# Antibody substitutions at the surface of a CheB-type methylesterase domain

The target is the CheB-type methylesterase domain of the protein-glutamate methylesterase/protein-glutamine glutaminase from Caldanaerobacter subterraneus subsp. tengcongensis. The site consists mainly of loops and adjoining helices, and the binder is an antibody Fv with heavy and light chains. All structures and binding effects described here are computed, not measured in a laboratory.

Target sequence: ISKKEIVVVIGVSTGGPKTLMEILPYLPSDFPAAVLVVQHMPPGFTQSFAQRLDQSCNLKVKEAEDKAFIEPGTVIIAKGGWHLVVERDSRSSKLITRLTQKPEETLYKPSINVTMKSVLENVDGRNIIGILLTGMGDDGADMMVEIRKRGGLTIAESQETAIVYGMPRAAVERGGAEIVAPAYKISDILLKKVNEY

Starting design: VH: EVQLVESGGGLVQPGGSLRLSCAASGFTFSSSAMHWVRQAPGKGLEWVAGIVIYNGHTYYADSVKGRFTISADTSKNTAYLQMNSLRAEDTAVYYCARSVWTGGDAFDYWGQGTLVTVSS VL: DIQMTQSPSSLSASVGDRVTITCRASQFAIPKFLAWYQQKPGKAPKLLIYGASNLQSGVPSRFSGSGSGTDFTLTISSLQPEDFATYYCQQAQNKTYTFGQGTKVEIK

Co-folded model of the target and the binder:
């Protein structure tokens, strides 16, 4: 656990709040991975969303802040209106969050691809678990392919439970999903994989 | 073998303070969470506080928030419970217990307990 | 917070009896975080079951757990002399740990 920086990155859109409630509350209080959640959501909604999730989870859940350390055993919710980017602190080399408007021209802020790309640039790909859930469009699908190519585990929500089978379908069709599973099974898959490190 | 040994209990007046210690051995302390659970005489079990060792996150029962502080020292493999503003209803045997994330946060090992009596 | 209500609060049974203890949660309890403990007088509790139905290492197979939703059960298939004790259920959900009130199992 202390030897590996395990990062779970979850991308989700339409129906996401309901779908996340089938996954995040099932993670134990000392789950030894950092969990980044990119839910497509407008500015002004993500703080209360994070607070609601926090009340229902054993892990601490918080809205992303600029220049905060990314700790294992924490869920960080990307802030509506901003991209969530992972960097390394220049003094400690620990993972930190950054909030940025760039790239400006994305369909969504936060964008799932932007966050996943930053994780790939800063974390050993084998220590990344990429999860793409319900949502329209294909945000996140390309970076799921890259996570898989770099040896990370990739999970796409199955059509059985996806409220909108767009983003996970795109990941599957592009070869970016190693596992396809209904939402209610994803927490057990996560627990098994993290235990294997 | 996993061992948890509590110490620091005793008699204290209302409004007083005590610090309990839980010395741990036989497992990787930094890979666990530590908890305090109390049992008033003749009563059931009540969870008090928990700490996840590797990230320092702490959790408290509503009955003790603002009065008790859980902490840990990984160099000594020891968890602590600082109890301030003690009340008669805090009188109990205090157990420390371990949980590991693969066990569903259940308390798989317990110490033998230390008695705290709050009385004038 | 989720309240855990055990029934019965006490029972008398003979060696060899099948004993069933129930625990009801005030709202949905995730089985992964539901545990059962045994406590003998003057001793610390001992974990029997975790995850609603998983037997802790070293616990005899006569103990079993089941349940989902709001209703959970601990069963002792053939009571032994060493099983006379108080039993507690526990949930570990929403950043809190809540125990049932306990069930005392006494010799008849």
């Amino acid at each position: 656990i202390s030897k590996k920086e395990i990062v779970v990155v979850i991308g989700v859109s339409t129906g996401g709040p309901k779908t996340l409630m089938e996954i995040l509350p099932y993670l134990p209080s000392d789950f030894p991975a950092a969990v980044l959640v990119v839910q497509h959501m407008p500015p002004g909604f993500t703080q209360s969303f994070a607070q609601r999730l926090d009340q229902s989870c054993n892990l601490k859940v918080k809205e992303a802040e600029d220049k905060a350390f990314i700790e294992p055993g924490t869920v960080i919710i990307a802030k509506g209106g901003w991209h969530l980017v992972v960097e390394r602190d220049s003094r400690s080399s620990k993972l930190i969050t950054r909030l940025t408007q760039k790239p400006e021209e994305t369909l969504y802020k936060p964008s799932i691809n932007v966050t996943m790309k930053s994780v790939l640039e800063n974390v050993d790909g084998r220590n990344i678990i990429g999860i793409l859930l319900t949502g329209m469009g294909d945000d996140g699908a390309d970076m799921m392919v890259e996570i898989r190519k770099r040896g990370g585990l990739t999970i796409a929500e199955s059509q059985e439970t996806a409220i909108v089978y767009g983003m996970p379908r795109a990941a599957v069709e592009r070869g970016g999903a190693e596992i396809v599973a209904p939402a209610y099974k994803i927490s057990d898959i996560l627990l098994k994989k993290v235990n294997e490190y | 073998e996993v061992q948890l040994v509590e110490s620091g209990g005793g008699l204290v007046q209302p409004g007083g303070s005590l610090r309990l210690s839980c010395a741990a051995s036989g497992f990787t302390f930094s890979s666990s969470a530590m908890h305090w659970v109390r049992q008033a005489p003749g009563k059931g079990l009540e969870w008090v506080a928990g700490i996840v060792i590797y990230n320092g996150h702490t959790y408290y029962a509503d009955s003790v928030k603002g009065r008790f502080t859980i902490s840990a020292d990984t160099s000594k493999n020891t968890a602590y419970l600082q109890m301030n503003s003690l009340r008669a209803e805090d009188t109990a045997v205090y157990y420390c217990a371990r949980s590991v994330w693969t066990g569903g946060d259940a308390f798989d090992y317990w110490g033998q307990g230390t008695l705290v009596t709050v009385s004038s | 917070d989720i309240q855990m209500t055990q029934s019965p609060s006490s029972l008398s049974a003979s060696v060899g009896d099948r004993v069933t203890i129930t625990c009801r949660a005030s709202q949905f309890a995730i089985p992964k975080f539901l545990a059962w403990y045994q406590q003998k007088p003057g001793k610390a509790p001992k974990l029997l079951i975790y995850g609603a139905s998983n037997l802790q290492s070293g616990v005899p197979s006569r103990f079993s757990g089941s349940g989902s939703g709001t209703d959970f059960t601990l069963t002792i298939s053939s009571l032994q002399p060493e099983d006379f004790a108080t039993y507690y259920c526990q949930q570990a959900q929403n950043k809190t740990y809540t125990f049932g009130q306990g069930t005392k199992v006494e010799i008849k």

Residues are numbered sequentially along each chain, not by an antibody convention. Antibody residues are labelled heavy or light, and all others belong to the target. Each mutant is made from, and compared with, the best design so far.

## 1. Light Ile30 to Met and light Lys95 to Tyr

Light Ile30, in CDR-L1, rests against target Pro25 and Tyr26. Light Lys95, in CDR-L3, forms a salt bridge with Asp54, hydrogen-bonds to the backbone of Asp54, Cys57 and Leu59, and contacts Asn58 and Lys60.

Together, the substitutions greatly reduce predicted binding, and the starting design is kept. The mutant cannot be placed reliably on the target. Tyrosine lacks the charged amine that suits an acid surrounded by backbone carbonyls, although the methionine may also contribute.

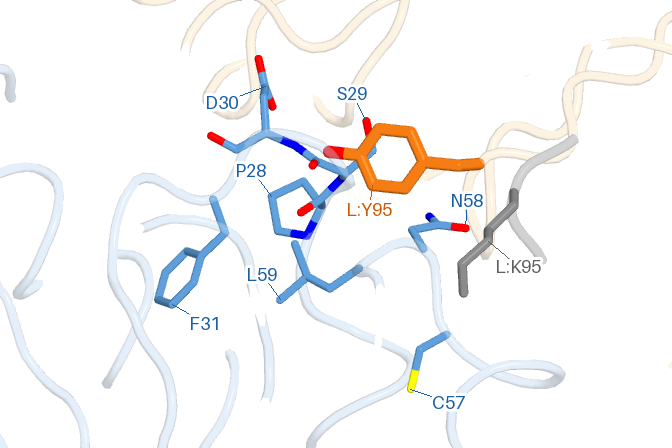
Light Lys95 to Tyr, overlaid on the earlier design's pose near target Ser29, Asp30, Cys57, Asn58 and Leu59, with the old side chain gray, the new one orange and target residues blue. Each close-up shows one of several predicted models, with close polar atoms joined by dashes; the discussion ignores those that don't recur across predictions.

## 2. Light Phe33 to Ala

Light Phe33, in CDR-L1, lies against target Tyr26 and Pro28.

The alanine mutant is predicted to bind less avidly and is set aside. Alanine makes no lasting contact, and a new hydrogen bond from light Tyr97 to Ser29 does not compensate. The phenyl ring probably supplies useful nonpolar packing that a methyl group is too short to provide.

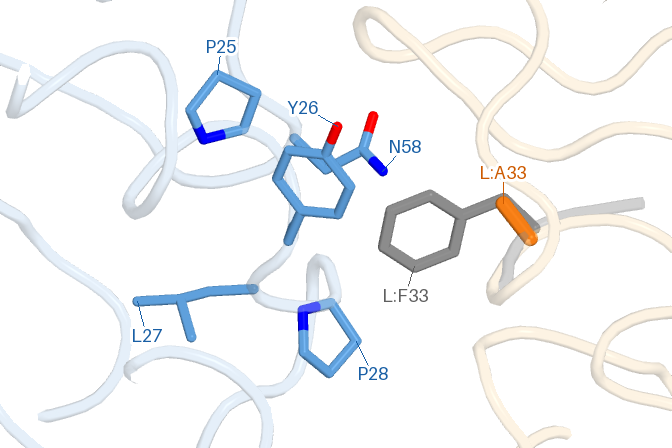
Light Phe33 to Ala beside target Pro25, Tyr26, Leu27 and Pro28.

## 3. Light Lys32 to His and light Ala92 to Ser

Light Lys32, in CDR-L1, pairs with target Asp188 and leans on Tyr26 and Leu191. Light Ala92, in CDR-L3, hydrogen-bonds to Asn58 through its backbone.

Modelled engagement of the target wanes, and neither substitution is kept. The serine preserves the backbone bond, but the histidine only grazes Tyr26 and Leu191 and forms no salt bridge. Elsewhere, light Phe33 reaches Asn58 and heavy His57 loses its bond to Glu71. The shorter, mostly neutral histidine is a plausible cause, though it is not tested alone.

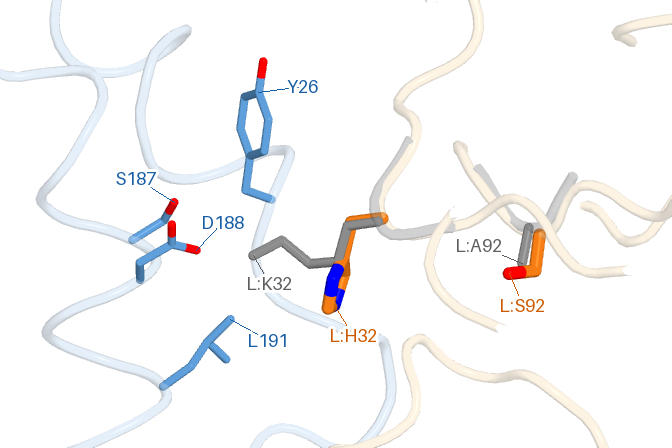
Light Lys32 to His, made with light Ala92 to Ser, with target Tyr26, Asp188 and Leu191.

## 4. Light Asn94 to Lys

Light Asn94, in CDR-L3, sits against target Ser56 and makes a backbone hydrogen bond to Asn58.

The substitution helps predicted binding, and this mutant becomes the best design so far. Lysine makes the same contacts as asparagine, so the contacts do not explain the gain.

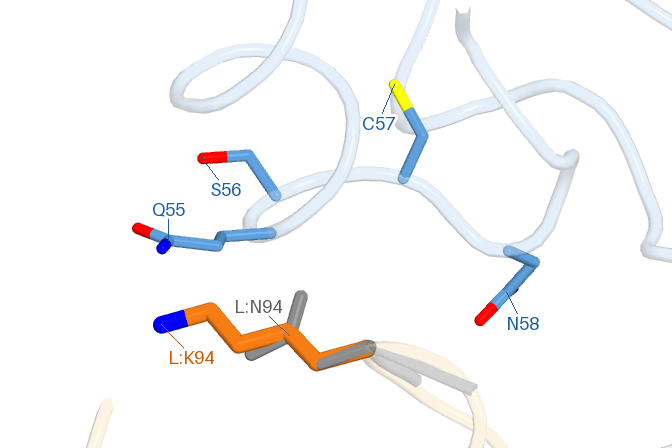
Light Asn94 to Lys beside target Gln55, Ser56, Cys57 and Asn58.

## 5. Light Ile30 to Val and light Lys95 to Ser

These substitutions shorten both light Ile30, which covers target Pro25 and Tyr26, and light Lys95, which reaches Asp54 and the nearby backbone.

The pair renders the modelled antibody far less sticky toward the target and is discarded. No dependable binding geometry emerges. Valine removes just one carbon, whereas serine gives up both reach and charge, which suggests, without establishing, that light position 95 matters more.

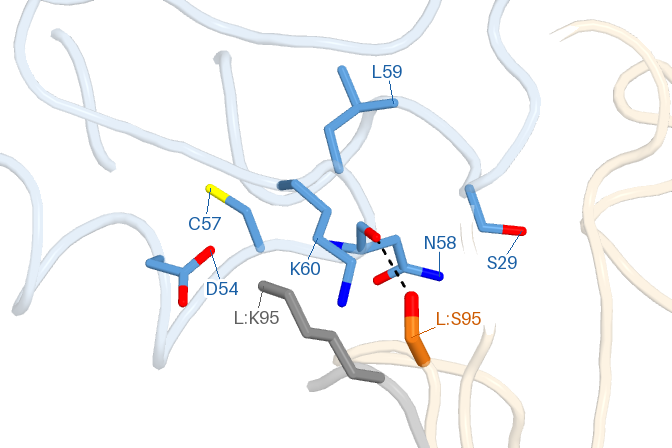
Light Lys95 to Ser with target Asp54, Cys57, Asn58, Leu59 and Lys60.

## 6. Heavy Val100 to Thr and heavy Gly104 to Tyr

Both positions are in CDR-H3. Heavy Val100 only brushes target Asp30, and heavy Gly104 has no consistent contact.

The computed effect is to improve binding, and both substitutions are carried forward. The threonine still just skims Asp30, and the tyrosine lightly touches Leu191. Such marginal contacts explain little. Replacing glycine may stiffen the loop, but neither substitution can be credited separately.

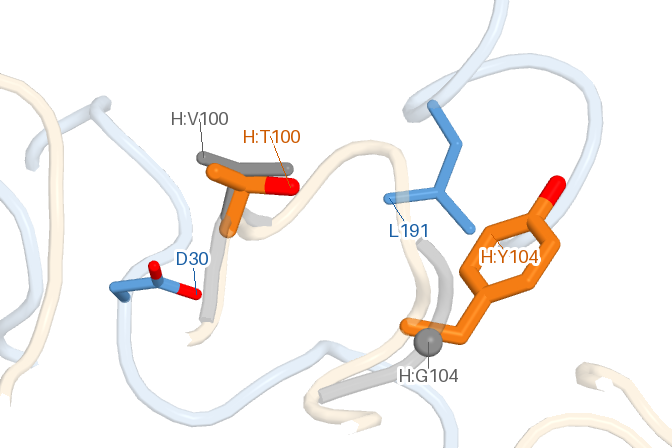
Heavy Val100 to Thr and heavy Gly104 to Tyr with target Asp30 and Leu191.

## 7. Light Tyr97 to Asn

In the best design so far, light Tyr97 of CDR-L3 hydrogen-bonds to target Ser29.

The mutant is expected to bind about as well, and the tyrosine stays. The shorter asparagine has no persistent contact with the target. The lost bond appears to add little, perhaps because heavy Asp105 also bonds to Ser29.

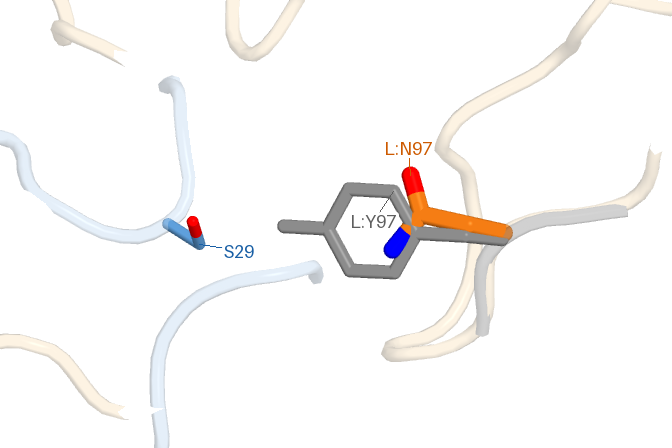
Light Tyr97 to Asn near target Ser29.

## 8. Light Lys32 to Trp and light Lys95 to Asn

Light Lys32 now bonds to the backbone of target Tyr26, besides pairing with Asp188 and touching Leu191. Light Lys95 still pairs with Asp54 and bonds to the neighbouring backbone.

Predicted engagement falls sharply, and the mutant is dropped. Its position on the target is uncertain. Neither neutral replacement can form a salt bridge, and tryptophan adds considerable bulk, so either substitution or both could be responsible.

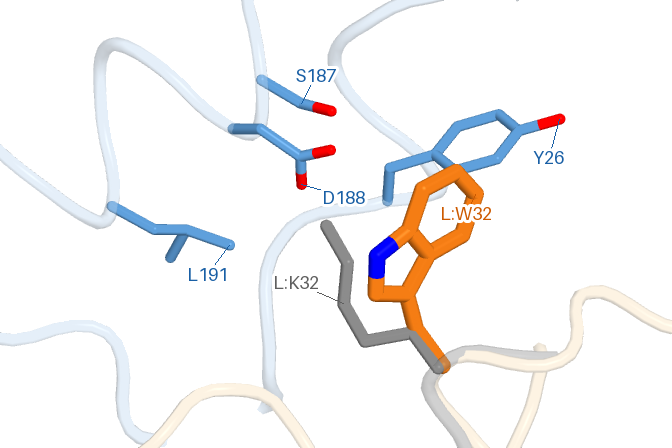
Light Lys32 to Trp, overlaid on the earlier design's pose near target Tyr26, Asp188 and Leu191.

## 9. Heavy Tyr54 to Arg

Heavy Tyr54, in CDR-H2, hydrogen-bonds to the backbone of target Asp30 and Phe31 and lies against Asp30 and Pro72.

Arginine helps computed binding and enters the best design so far. It forms a salt bridge with Asp30 and stacks against Pro32 and Pro72, though it approaches the similarly charged Lys3. Heavy Val52 gains contact with Ser29, and heavy Asp105 no longer sits close to the negative charge of Asp30, while heavy Trp101 loses its backbone bond to Asp30 and its contact with Phe31. Better charge matching around Asp30 probably outweighs the costs.

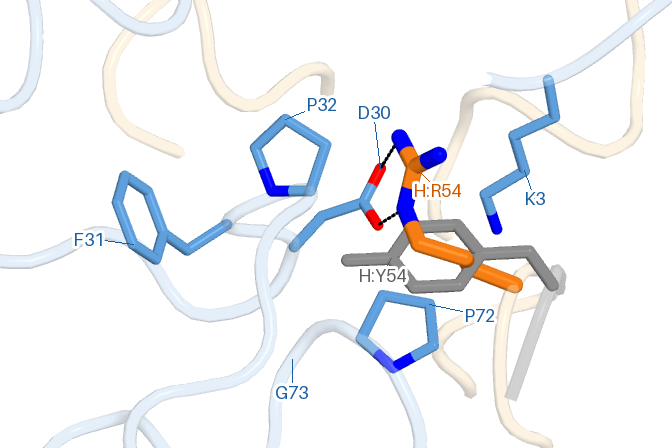
Heavy Tyr54 to Arg among target Lys3, Asp30, Phe31, Pro32 and Pro72.

## 10. Heavy Tyr104 to Phe

Heavy Tyr104 makes glancing contact with target Leu191.

Phenylalanine leaves the modelled antibody about as sticky as before and is not adopted. It touches Leu191 just as lightly, suggesting that the tyrosine hydroxyl is dispensable.

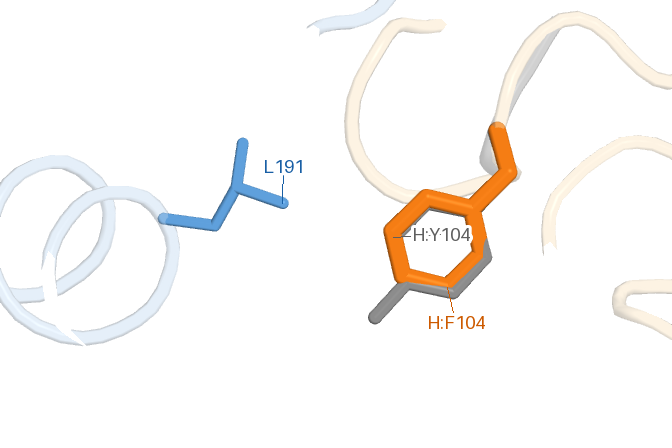
Heavy Tyr104 to Phe near target Leu191.

## 11. Light Lys32 to Arg and light Lys94 to Tyr

Light Lys32 contacts target Asp188, Leu191 and the Tyr26 backbone. Light Lys94 meets Ser56 and bonds through its backbone to Asn58.

The predicted effect is to reduce binding, so both lysines remain. The tyrosine keeps the contacts of light position 94, and the arginine keeps Asp188 and Leu191 but loses the Tyr26 bond. Heavy Asp105 also loses its packing against Pro28 and Ser29, as does light Phe33 against Leu27. The larger arginine may disturb the fit, or removing the favorable light Lys94 may account for the decline.

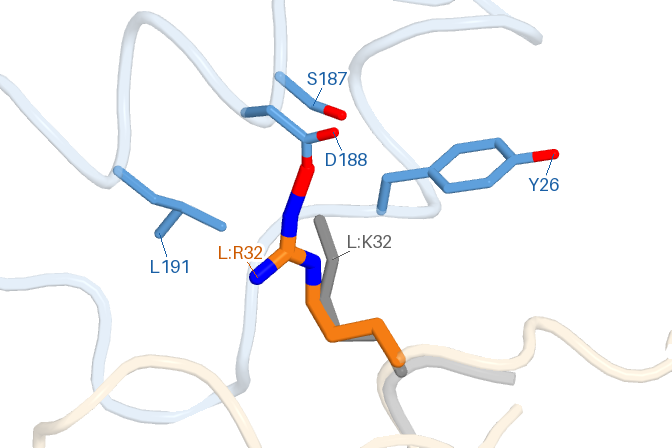
Light Lys32 to Arg with target Tyr26, Asp188 and Leu191.

## 12. Heavy Ser31 to Tyr

Heavy Ser31, in CDR-H1, lies just within reach of target Asp30.

The mutant is predicted to bind about as well as the best design so far, which is retained. Tyrosine also only brushes Asp30, so this peripheral position seems to accept a ring without profiting from it.

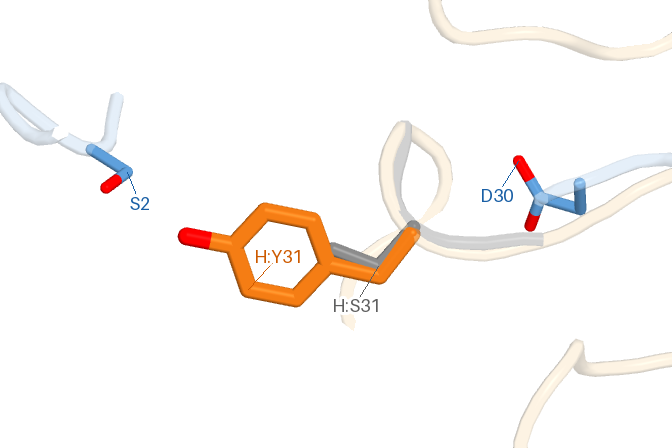
Heavy Ser31 to Tyr near target Ser2 and Asp30.

## 13. Heavy His57 to Tyr

Heavy His57, in CDR-H2, rests on target Lys60.

Computed engagement persists essentially unchanged, and the histidine is kept. Tyrosine holds Lys60, reaches Thr74 and hydrogen-bonds to Lys62, while heavy Ser32 gains a bond to Asp30 and heavy Asn55 gains contacts with Glu71 and Gly73. However, heavy Tyr59 lets go of Asn58 and Lys60, and light Lys95 no longer leans on Lys60. Gains and losses appear to cancel.

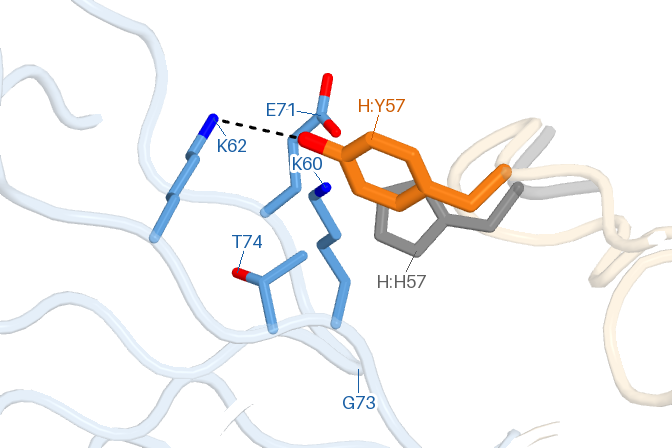
Heavy His57 to Tyr among target Lys60, Lys62, Glu71, Gly73 and Thr74.

## 14. Light Ala92 to Met

Light Ala92 contributes a backbone hydrogen bond to target Asn58.

Methionine neither helps nor hurts predicted binding and is not carried forward. It lies against Asn58 in place of that bond, and light Tyr97 loses its bond to Ser29. The added packing may offset these losses, or the bonds may be worth little.

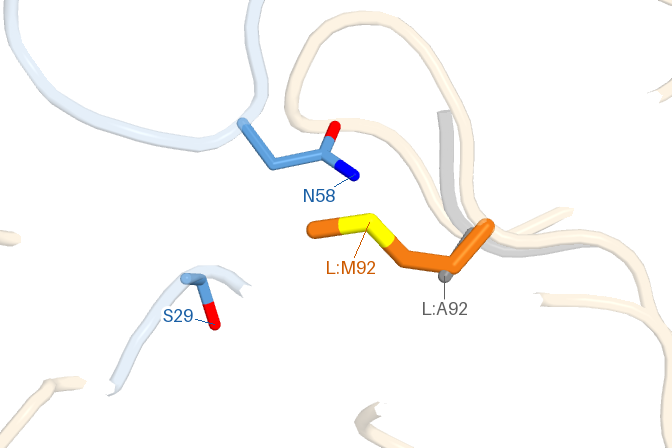
Light Ala92 to Met with target Ser29 and Asn58.

## 15. Light Ala92 to Val

This substitution places a branched side chain at light position 92, whose backbone bonds to target Asn58.

The antibody is modelled as roughly no more or less sticky, and the alanine stays. Valine only grazes Asn58, and both the backbone bond and the bond from light Tyr97 to Ser29 disappear. With little new packing to compensate, the simpler reading is that these bonds contribute little.

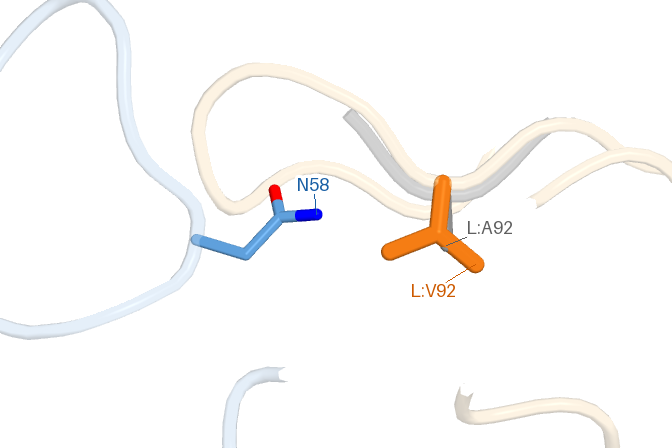
Light Ala92 to Val beside target Asn58.

## 16. Heavy Asn55 to Tyr and heavy Asp105 to Ala

Heavy Asn55, in CDR-H2, hydrogen-bonds to the backbone of target Pro72. Heavy Asp105, in CDR-H3, sits against Pro28 and Ser29 and bonds to both the side chain and backbone of Ser29.

The combined effect is to reduce predicted binding, and neither substitution is kept. The alanine loses hold of the target. The tyrosine contacts Asp30, Pro72, Gly73 and the Phe31 backbone, while heavy Arg54 loses its salt bridge and proline contacts. Heavy Tyr59 reaches Ser29 and heavy Trp101 regains its bond to Asp30, without making up the difference. Displacement of the arginine and loss of the aspartate's bonds are both plausible causes.

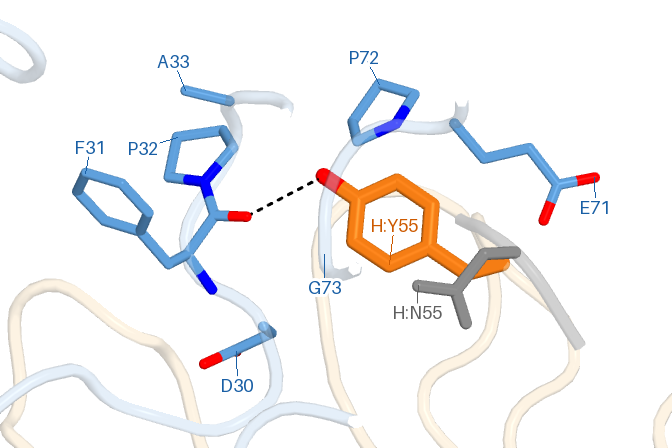
Heavy Asn55 to Tyr among target Asp30, Phe31, Pro32, Pro72 and Gly73.

## 17. Heavy Ala33 to Glu

Heavy Ala33, in CDR-H1, makes only faint contact with target Asp30.

The mutant is expected to bind far less avidly and is discarded. No reliable bound arrangement is found. Glutamate probably brings a repulsive charge next to Asp30, and its greater size may also crowd the interface.

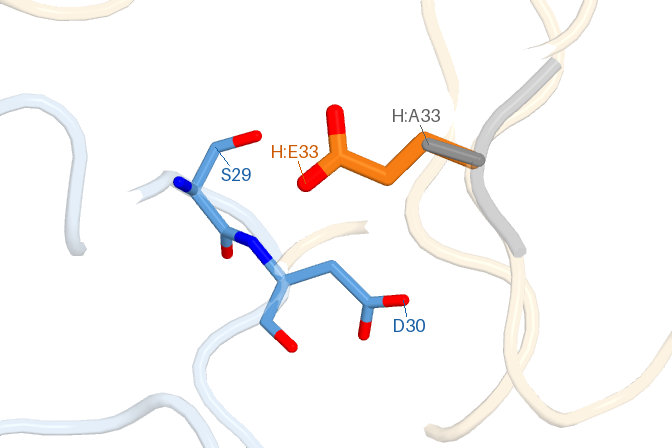
Heavy Ala33 to Glu, overlaid on the earlier design's pose near target Ser29 and Asp30.

## The resulting design and what the target favors

The best design overall is mutant 9, which combines light Asn94 to Lys, heavy Val100 to Thr, heavy Gly104 to Tyr and heavy Tyr54 to Arg. It is predicted to bind far better than the starting design, with a confidently modelled interface.

Final design: VH: EVQLVESGGGLVQPGGSLRLSCAASGFTFSSSAMHWVRQAPGKGLEWVAGIVIRNGHTYYADSVKGRFTISADTSKNTAYLQMNSLRAEDTAVYYCARSTWTGYDAFDYWGQGTLVTVSS VL: DIQMTQSPSSLSASVGDRVTITCRASQFAIPKFLAWYQQKPGKAPKLLIYGASNLQSGVPSRFSGSGSGTDFTLTISSLQPEDFATYYCQQAQKKTYTFGQGTKVEIK

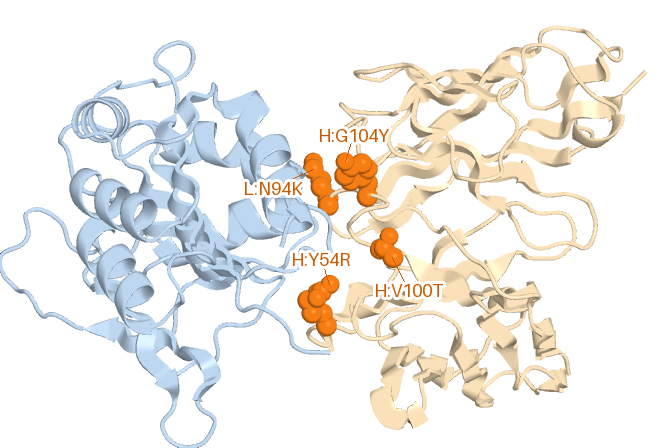
The whole final complex, with the target pale blue, the antibody pale orange and side chains that differ from the start as orange spheres.

The predictions favor long, positive side chains facing the target's aspartates: heavy Arg54 at Asp30, light Lys95 at Asp54 and light Lys32 at Asp188. Only the arginine's benefit is isolated, but every mutant replacing either of these lysines fares worse. Lysine is also favored over asparagine at light 94, as is the pairing of heavy Thr100 with Tyr104, where Phe104 serves about equally well.

Nonpolar surfaces complete the fit. The predictions favor the ring of light Phe33 against Tyr26 and Pro28, with light Ile30 alongside on Pro25 and Tyr26. Heavy Trp101, though never substituted, spans Pro28, Pro32, Leu191, Val194 and Asn195, and heavy Asp105 supplies hydrogen bonds to Ser29. Heavy 31 and 57 and light 92 and 97 tolerate the single substitutions tried, without gain.

The predictions argue against an acidic side chain at heavy 33 beside Asp30, trimming light Phe33 and, less directly, removing the aspartate-facing lysines or displacing heavy Arg54.